User: The target is a co-chaperone DjlA N-terminal domain-containing protein from Aurantimonadaceae: MLRPPRVHSLPRVALKQGRQTMSDLGPREALVHLMVSMAAADGAISDHELRELQAILDTLPVFEGFDRGRLNGISERCSHILEQEDGLQTIIDNLMSALPQKLYETAYALAIEVAASDVHASQPELRFLEMLRDAFELDRLTAGAIEHSARVRYRRL

The starting minibinder is: DDDDDDDDDEEIKKEIKKIKKRLKKKIKYFEDKLKKANDENKKLIKEVIEEAKLLLELAPIMPKYGIKDYKRFKRKYRRHMVEVIITKLIIQ

Predicted starting complex, target first:
């Protein structure tokens, strides 16, 4: 009976996944990690989604002063989290530690923007959004308003 | 539960086919970008290509050993997608 090689013994990307905790991650880097993880949940990225991520980083006040040179460090510090079985919850827990509570609604709005930039949210994206709502304890009116605003903004003719 | 194995097998095959197609497209995209990349970006792009090629090799193999290995492969794939997106953000 053959088994696949144990992937934990493979050296690939192990050198990129440093031991650093999310406590070294600033609020902006945590938000970037959230948005990129949301975009990755579908398993693909469209040119439109990539442009949306760029526009968010370039224009929103929460990213004023964000150093694009820090993007590679986010990958190095955080990418191993998604290999974990509970990785999405770990991302959310780390996000909550990095963000002041006043920015939880902002984080949810950004996640929604990324999910809505395509025509329909995939099941993995919907699950991740549900986990965010639960962890942030967003009331239904607030979450509904954020979701509705994105829906009307991304309608097509 | 054990009585879902046949349905999972068919759904897994469809998903693996889609993932392989996406990996091939990403490899081609990044190989094209590599031609014009500066030295710093070349290193990042080469690493993404090498990981994509490894995942492409694993895609038909890991699911054959069971649902647990398939789920582990999917987690490796989603991690890879984060690296793809970050690399695309850097090299623009």
């Amino acid at each position: 009976m053959l088994r696949p090689p144990r992937v934990h013994s493979l050296p690939r990307v192990a050198l990129k996944q440093g031991r650093q905790t999310m406590s070294d991650l600033g609020p902006r880097e945590a938000l970037v990690h959230l948005m990129v993880s949301m975009a990755a949940a579908d398993g693909a990225i469209s040119d439109h989604e990539l442009r949306e991520l760029q526009a968010i980083l370039d224009t929103l006040p929460v990213f004023e002063g964000f150093d694009r040179g820090r993007l590679n460090g986010i990958s190095e510090r955080c990418s191993h989290i998604l290999e974990q079985e509970d990785g999405l919850q770990t991302i959310i827990d780390n996000l909550m530690s990095a963000l002041p509570q006043k920015l939880y609604e902002t984080a949810y709005a950004l996640a929604i923007e990324v999910a809505a930039s395509d025509v329909h949210a995939s099941q993995p994206e919907l699950r991740f959004l549900e986990m965010l709502r639960d962890a942030f304890e967003l009331d239904r009116l607030t979450a509904g308003a954020i979701e509705h605003s994105a829906r009307v903004r991304y309608r097509r003719l | 539960d054990d009585d879902d194995d046949d349905d999972d097998d068919e759904e897994i095959k469809k998903e693996i086919k889609k993932i392989k197609k996406r990996l091939k497209k990403k490899i081609k995209y990044f190989e094209d970008k590599l031609k014009k990349a500066n030295d710093e970006n070349k290193k990042l792009i080469k690493e993404v290509i090498e990981e994509a090629k490894l995942l492409l090799e694993l895609a038909p193999i890991m699911p054959k050993y069971g649902i647990k290995d398939y789920k582990r492969f999917k987690r490796k794939y989603r991690r890879h997608m984060v690296e793809v997106i970050i690399t695309k953000l850097i090299i623009q």

Where do they meet?

Advisor: The binder's third helix lies across target Val36, Ala40, Leu50, Leu71 and Leu82, with basic side chains near target Glu83. From its first helix, Arg22 reaches the target's Asp42 loop. All structures and binding effects here are computed and would need experimental confirmation.

User: For the first trial, is R75F+R78V+V82I better, worse or tied with the start?

Advisor: Far worse, by prediction. Binder Arg75 and Arg78 hydrogen-bond to the target backbone from Leu82 to Gln84, and their nonpolar replacements cannot. Binder Ile82 adds contact with target Ala40 and Cys78, but apparently does not compensate. The start remains the incumbent.

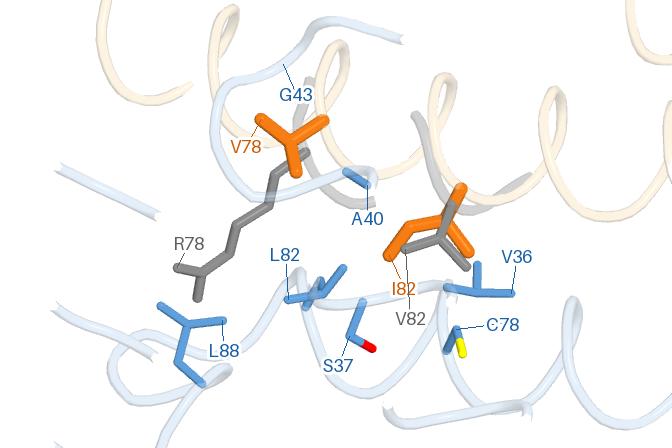
V82I and R78V, old side chains gray and new ones orange, with target Val36, Ala40, Cys78 and Leu82 in blue. Here and below, any dashes link polar atoms that lie close in one sampled model; the discussion ignores those that don't recur across predictions.

User: Would R78L+R79A+I86V be a gain or a loss for binding?

Advisor: A predicted gain, making this the incumbent. Binder Leu78 gives up arginine's hydrogen bonds and rests on target Ala40 and Leu82, a plausible hydrophobic match. Binder Ala79 loses a salt bridge to target Glu83, but its backbone hydrogen-bonds to target Ser79. The smaller binder Val86 retains target Leu71 and Ser75. No mutation can be credited alone.

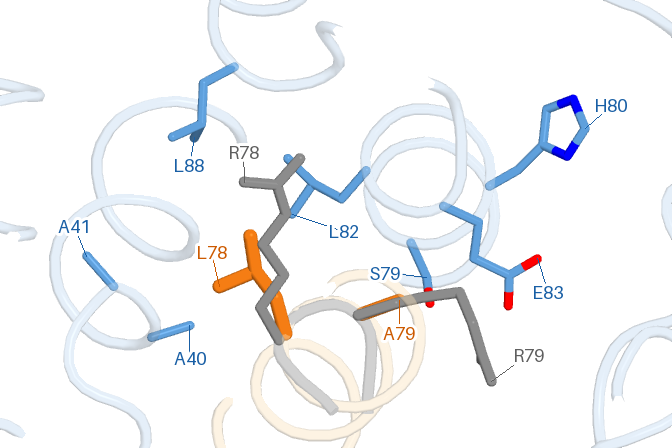
R79A and R78L beside target Ala40, Ser79, Leu82 and Glu83.

User: Relative to the incumbent, is D4Y+Y70F+M81L tighter or looser?

Advisor: Looser, as modelled. Binder positions 4 and 70 make no steady target contact. Binder Leu81 loses methionine's contact with target Ala44, and binder Arg22 loses its bond to target Asp42. Flexible methionine may follow this loop better than branched leucine.

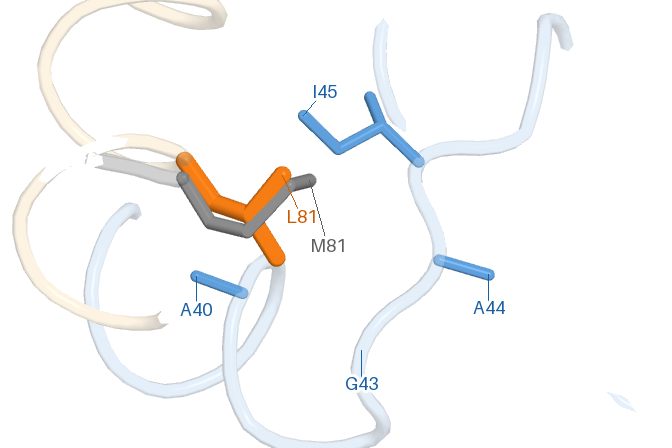
M81L with target Ala40, Gly43, Ala44 and Ile45.

User: How would you tag L44G+D69S+K76F: better, worse or tie?

Advisor: Predicted much worse, with no reliable binding pose. Phenylalanine cannot reproduce binder Lys76's salt bridge to target Glu83, and glycine may destabilize the binder's second helix. Either could contribute.

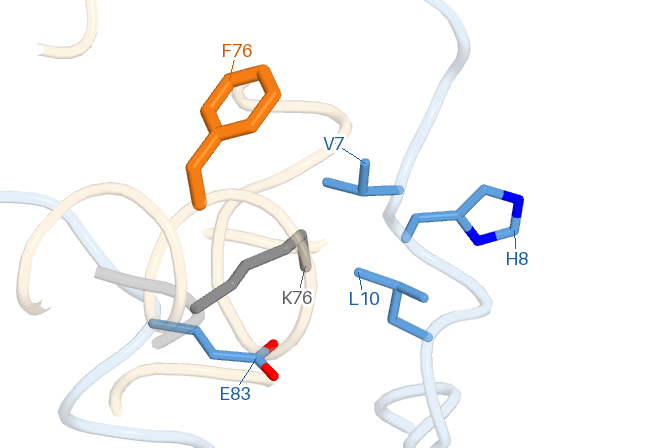
K76F overlaid on the earlier pose, near target His8, Leu10 and Glu83.

User: Is L55F+L89Y+Q92L a gain or a loss?

Advisor: A large computed loss, and the binder's placement becomes uncertain. In the incumbent, Leu89 nestles against target Leu50, Leu53 and Gln54, where tyrosine may be too bulky. The other two positions have little or no target contact to lose.

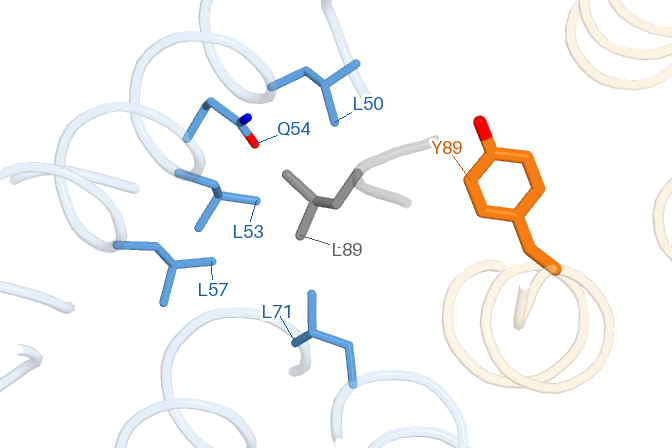
L89Y laid onto the earlier pose, with target Leu50, Leu53 and Gln54.

User: Does L78V+M81F+V82T bind more tightly or more loosely?

Advisor: Much more loosely, by prediction. Binder Val78 no longer reaches target Leu82, and binder Thr82 loses target Cys78 while bringing a hydroxyl to a nonpolar patch. Binder Phe81 keeps methionine's partners. Thinner hydrophobic packing is a plausible cause.

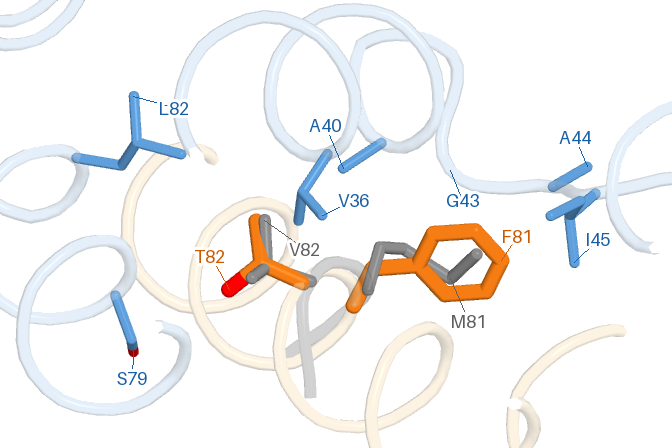
V82T and M81F with target Val36, Ala40, Ala44 and Ile45.

User: Better, worse or tie for E51R+I85F+L89R?

Advisor: Far worse in the prediction, which settles on no dependable pose. Binder Ile85 ordinarily fits against target Ala39, Ala40 and Ile45, where a ring may crowd. Binder Arg89 would also bring charge among the target's leucines.

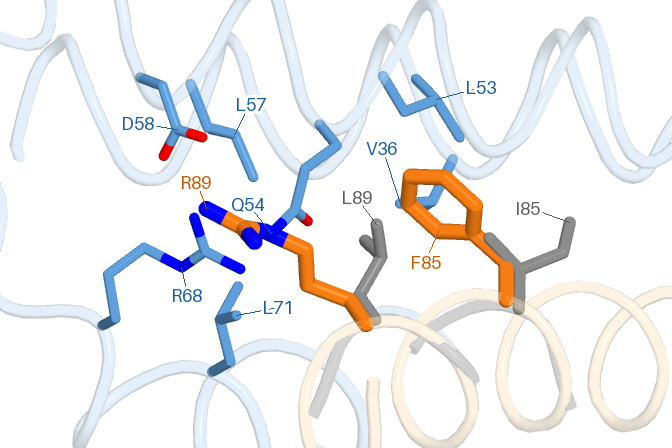
L89R and I85F superimposed on the earlier pose, near target Val36, Leu53, Gln54 and Leu57.

User: Would binding gain or lose from R22I+L78A+I90M?

Advisor: It is expected to lose. Binder Ile22 cannot keep arginine's hydrogen bond to the backbone of target Asp42, and binder Ala78 only grazes target Ala40 and Leu82. Binder Met90 keeps target Leu71 and Asn72, so the first two mutations seem likelier causes.

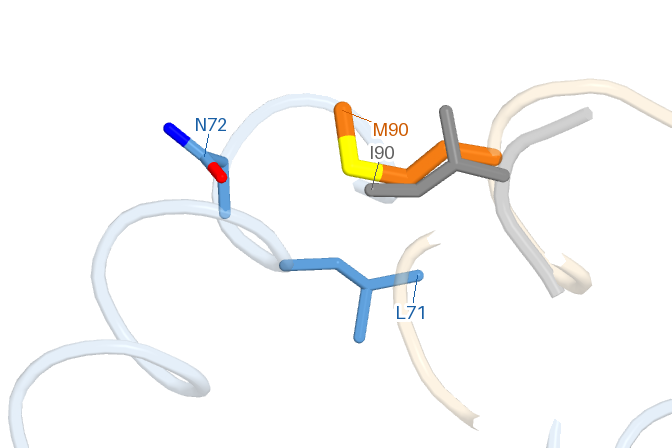
I90M beside target Leu71 and Asn72.

User: Is E47N+E51K+L78P tighter or looser than the incumbent?

Advisor: Predicted far looser, without a trustworthy pose. Binder positions 47 and 51 have no steady target contact in the incumbent. Proline replaces binder Leu78's packing side chain and, lacking a backbone amide hydrogen, probably disrupts the binding helix.

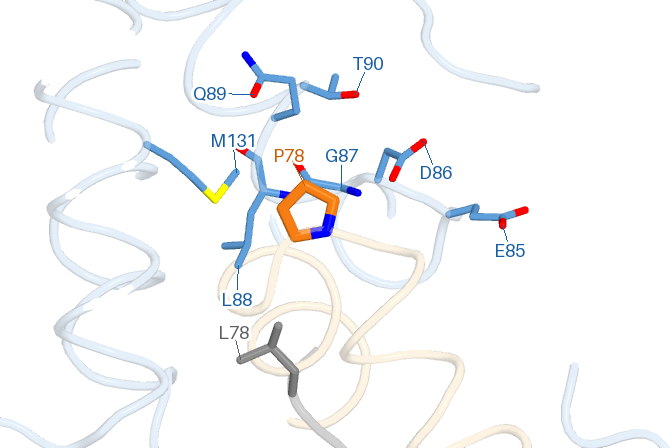
L78P placed on the earlier pose, near target Glu85, Gly87 and Leu88.

User: Which tag fits K26R+L44K+A79S: better, worse or tie?

Advisor: Roughly a computed tie, so the incumbent stays. Binder Arg26 and Ser79 hydrogen-bond to the backbones of target Gly43 and Ser79, respectively, while binder Ile90 loses target Asn72. New hydrogen bonds may merely repay the cost of displacing water.

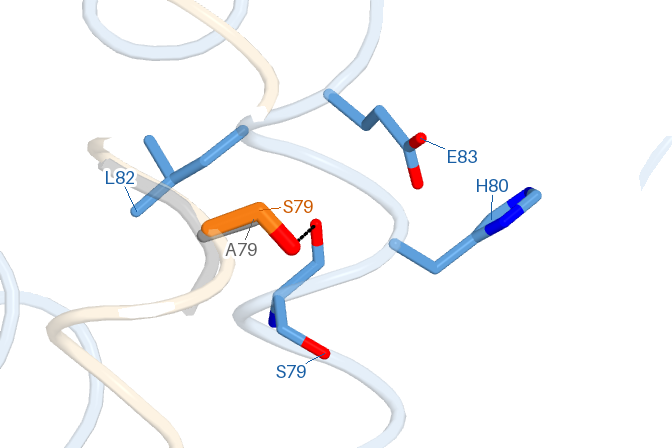
A79S with target Ser79, His80, Leu82 and Glu83.

User: Would L55I+R75E+Y77M be a gain or a loss?

Advisor: A large predicted loss. Binder Glu75 loses arginine's bond to the backbone of target Glu83 and puts negative charge beside an acidic stretch, where repulsion is likely. Binder Met77 also loses tyrosine's hydrogen bond and packing with target Gly43.

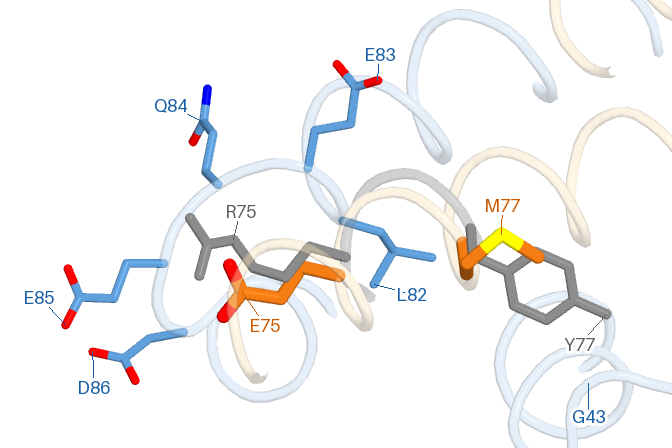
R75E and Y77M with target Gly43, Glu83, Gln84 and Glu85.

User: Against the incumbent, is K24E+E47N+E83I tighter or looser?

Advisor: Tighter, as modelled, and it becomes the incumbent. Binder Ile83 gives up glutamate's hydrogen bond to target Ser75 but lies against target Ser75, Glu76 and Ser79. Removing negative charge near that Glu76 may help, and binder Val86 now reaches target Val36. The other two mutations make no steady target contact, though indirect contributions remain possible.

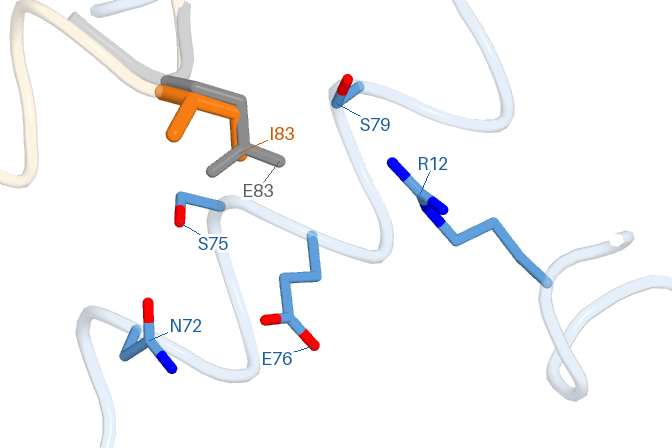
E83I beside target Ser75, Glu76 and Ser79.

User: Is E57L+R72P+A79G better, worse or tied?

Advisor: Much worse by prediction, with the pose unresolved. Of these positions, only binder Ala79 steadily touches the target in the incumbent, at Ser79 and Glu83. Proline and glycine could both weaken the binder's third helix.

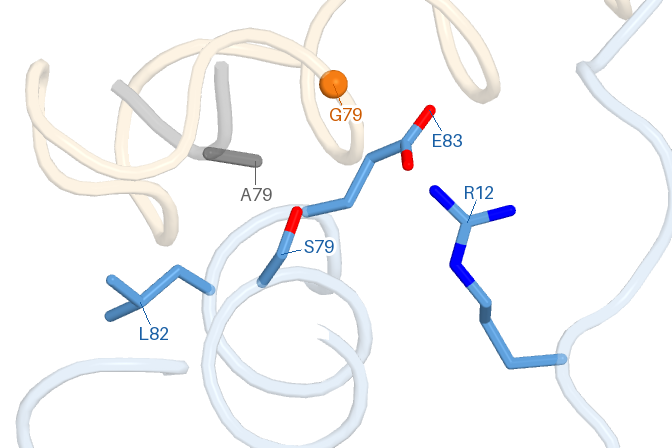
A79G overlaid on the earlier pose, with target Ser79, Leu82 and Glu83.

User: A gain or a loss for E57Q+R75Y+I85Q?

Advisor: A heavy loss is predicted, and no convincing pose emerges. Binder Tyr75 removes a positive charge beside target Glu83 and Glu85, while binder Gln85 would put a polar amide against target Ala39, Ala40 and Ile45. Both are plausible mismatches.

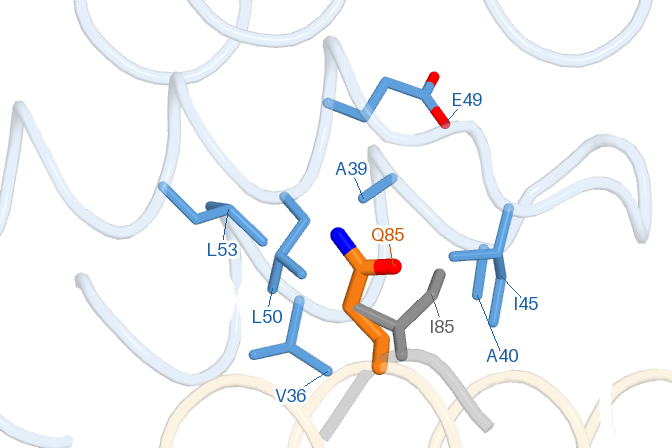
I85Q with target Val36, Ala39, Ala40 and Ile45.

User: Would K76H+A79H+Q92P bind more tightly or more loosely?

Advisor: Far more loosely, as computed. Binder His76 replaces the salt bridge to target Glu83 with a hydrogen bond, and binder Pro92 loses a faint contact. Binder His79 keeps its neighbours, but the pose shifts and binder Leu78 leaves target Ala40 and Leu82. Histidine's bulk in place of alanine may displace the helix.

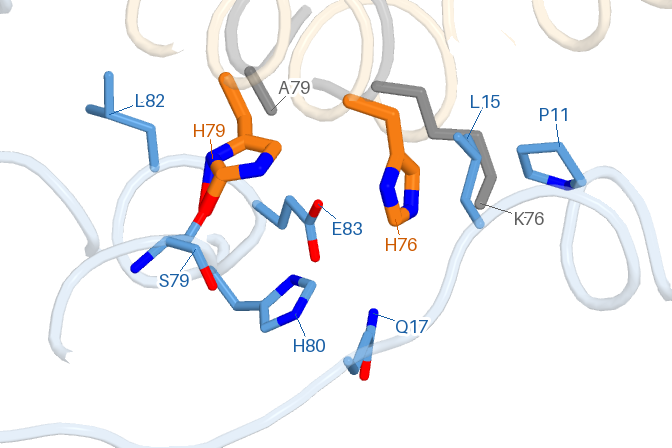
A79H and K76H with target Leu15, Ser79 and Glu83.

User: Which design is best overall?

Advisor: The one carrying R78L+R79A+I86V and K24E+E47N+E83I, predicted to be far better than the start, with a confidently modelled interface: DDDDDDDDDEEIKKEIKKIKKRLEKKIKYFEDKLKKANDENKKLIKNVIEEAKLLLELAPIMPKYGIKDYKRFKRKYLAHMVIVIVTKLIIQ

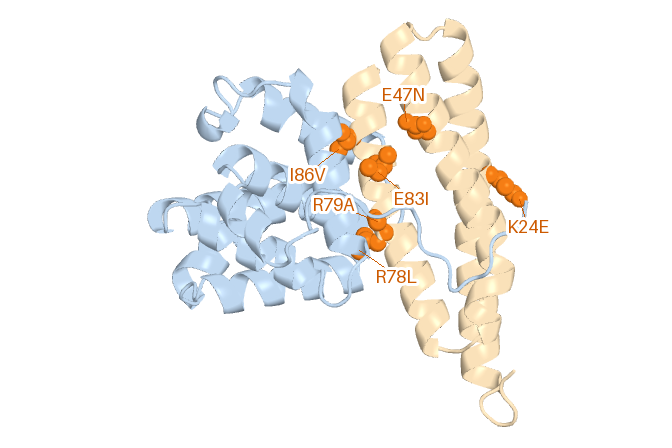
The final complex, target pale blue and binder pale orange, with side chains that differ from the start as orange spheres.

User: What does this target want from a binder?

Advisor: The predictions favor an unbroken helix with a mostly aliphatic face. Binder Leu78, Met81, Val82 and Ile85 cover the patch around target Val36 and Ala40. Binder Ile83, Val86 and Ile90 follow the target helix from Leu71 to Ser79, and binder Leu89 meets target Leu50 and Leu53.

At the edges, they favor positive binder residues at 75 and 76 near target Glu83, a small alanine or serine at binder position 79, and hydrogen-bond donors such as binder Arg22 and Tyr77 for the backbone of target Asp42 and Gly43.

They disfavor proline or glycine within the helices, aromatic or polar replacements on the hydrophobic face, shortening binder Leu78, and losing the positive charges at binder positions 75 and 76. Because the mutations come in groups, each single-position preference remains an inference.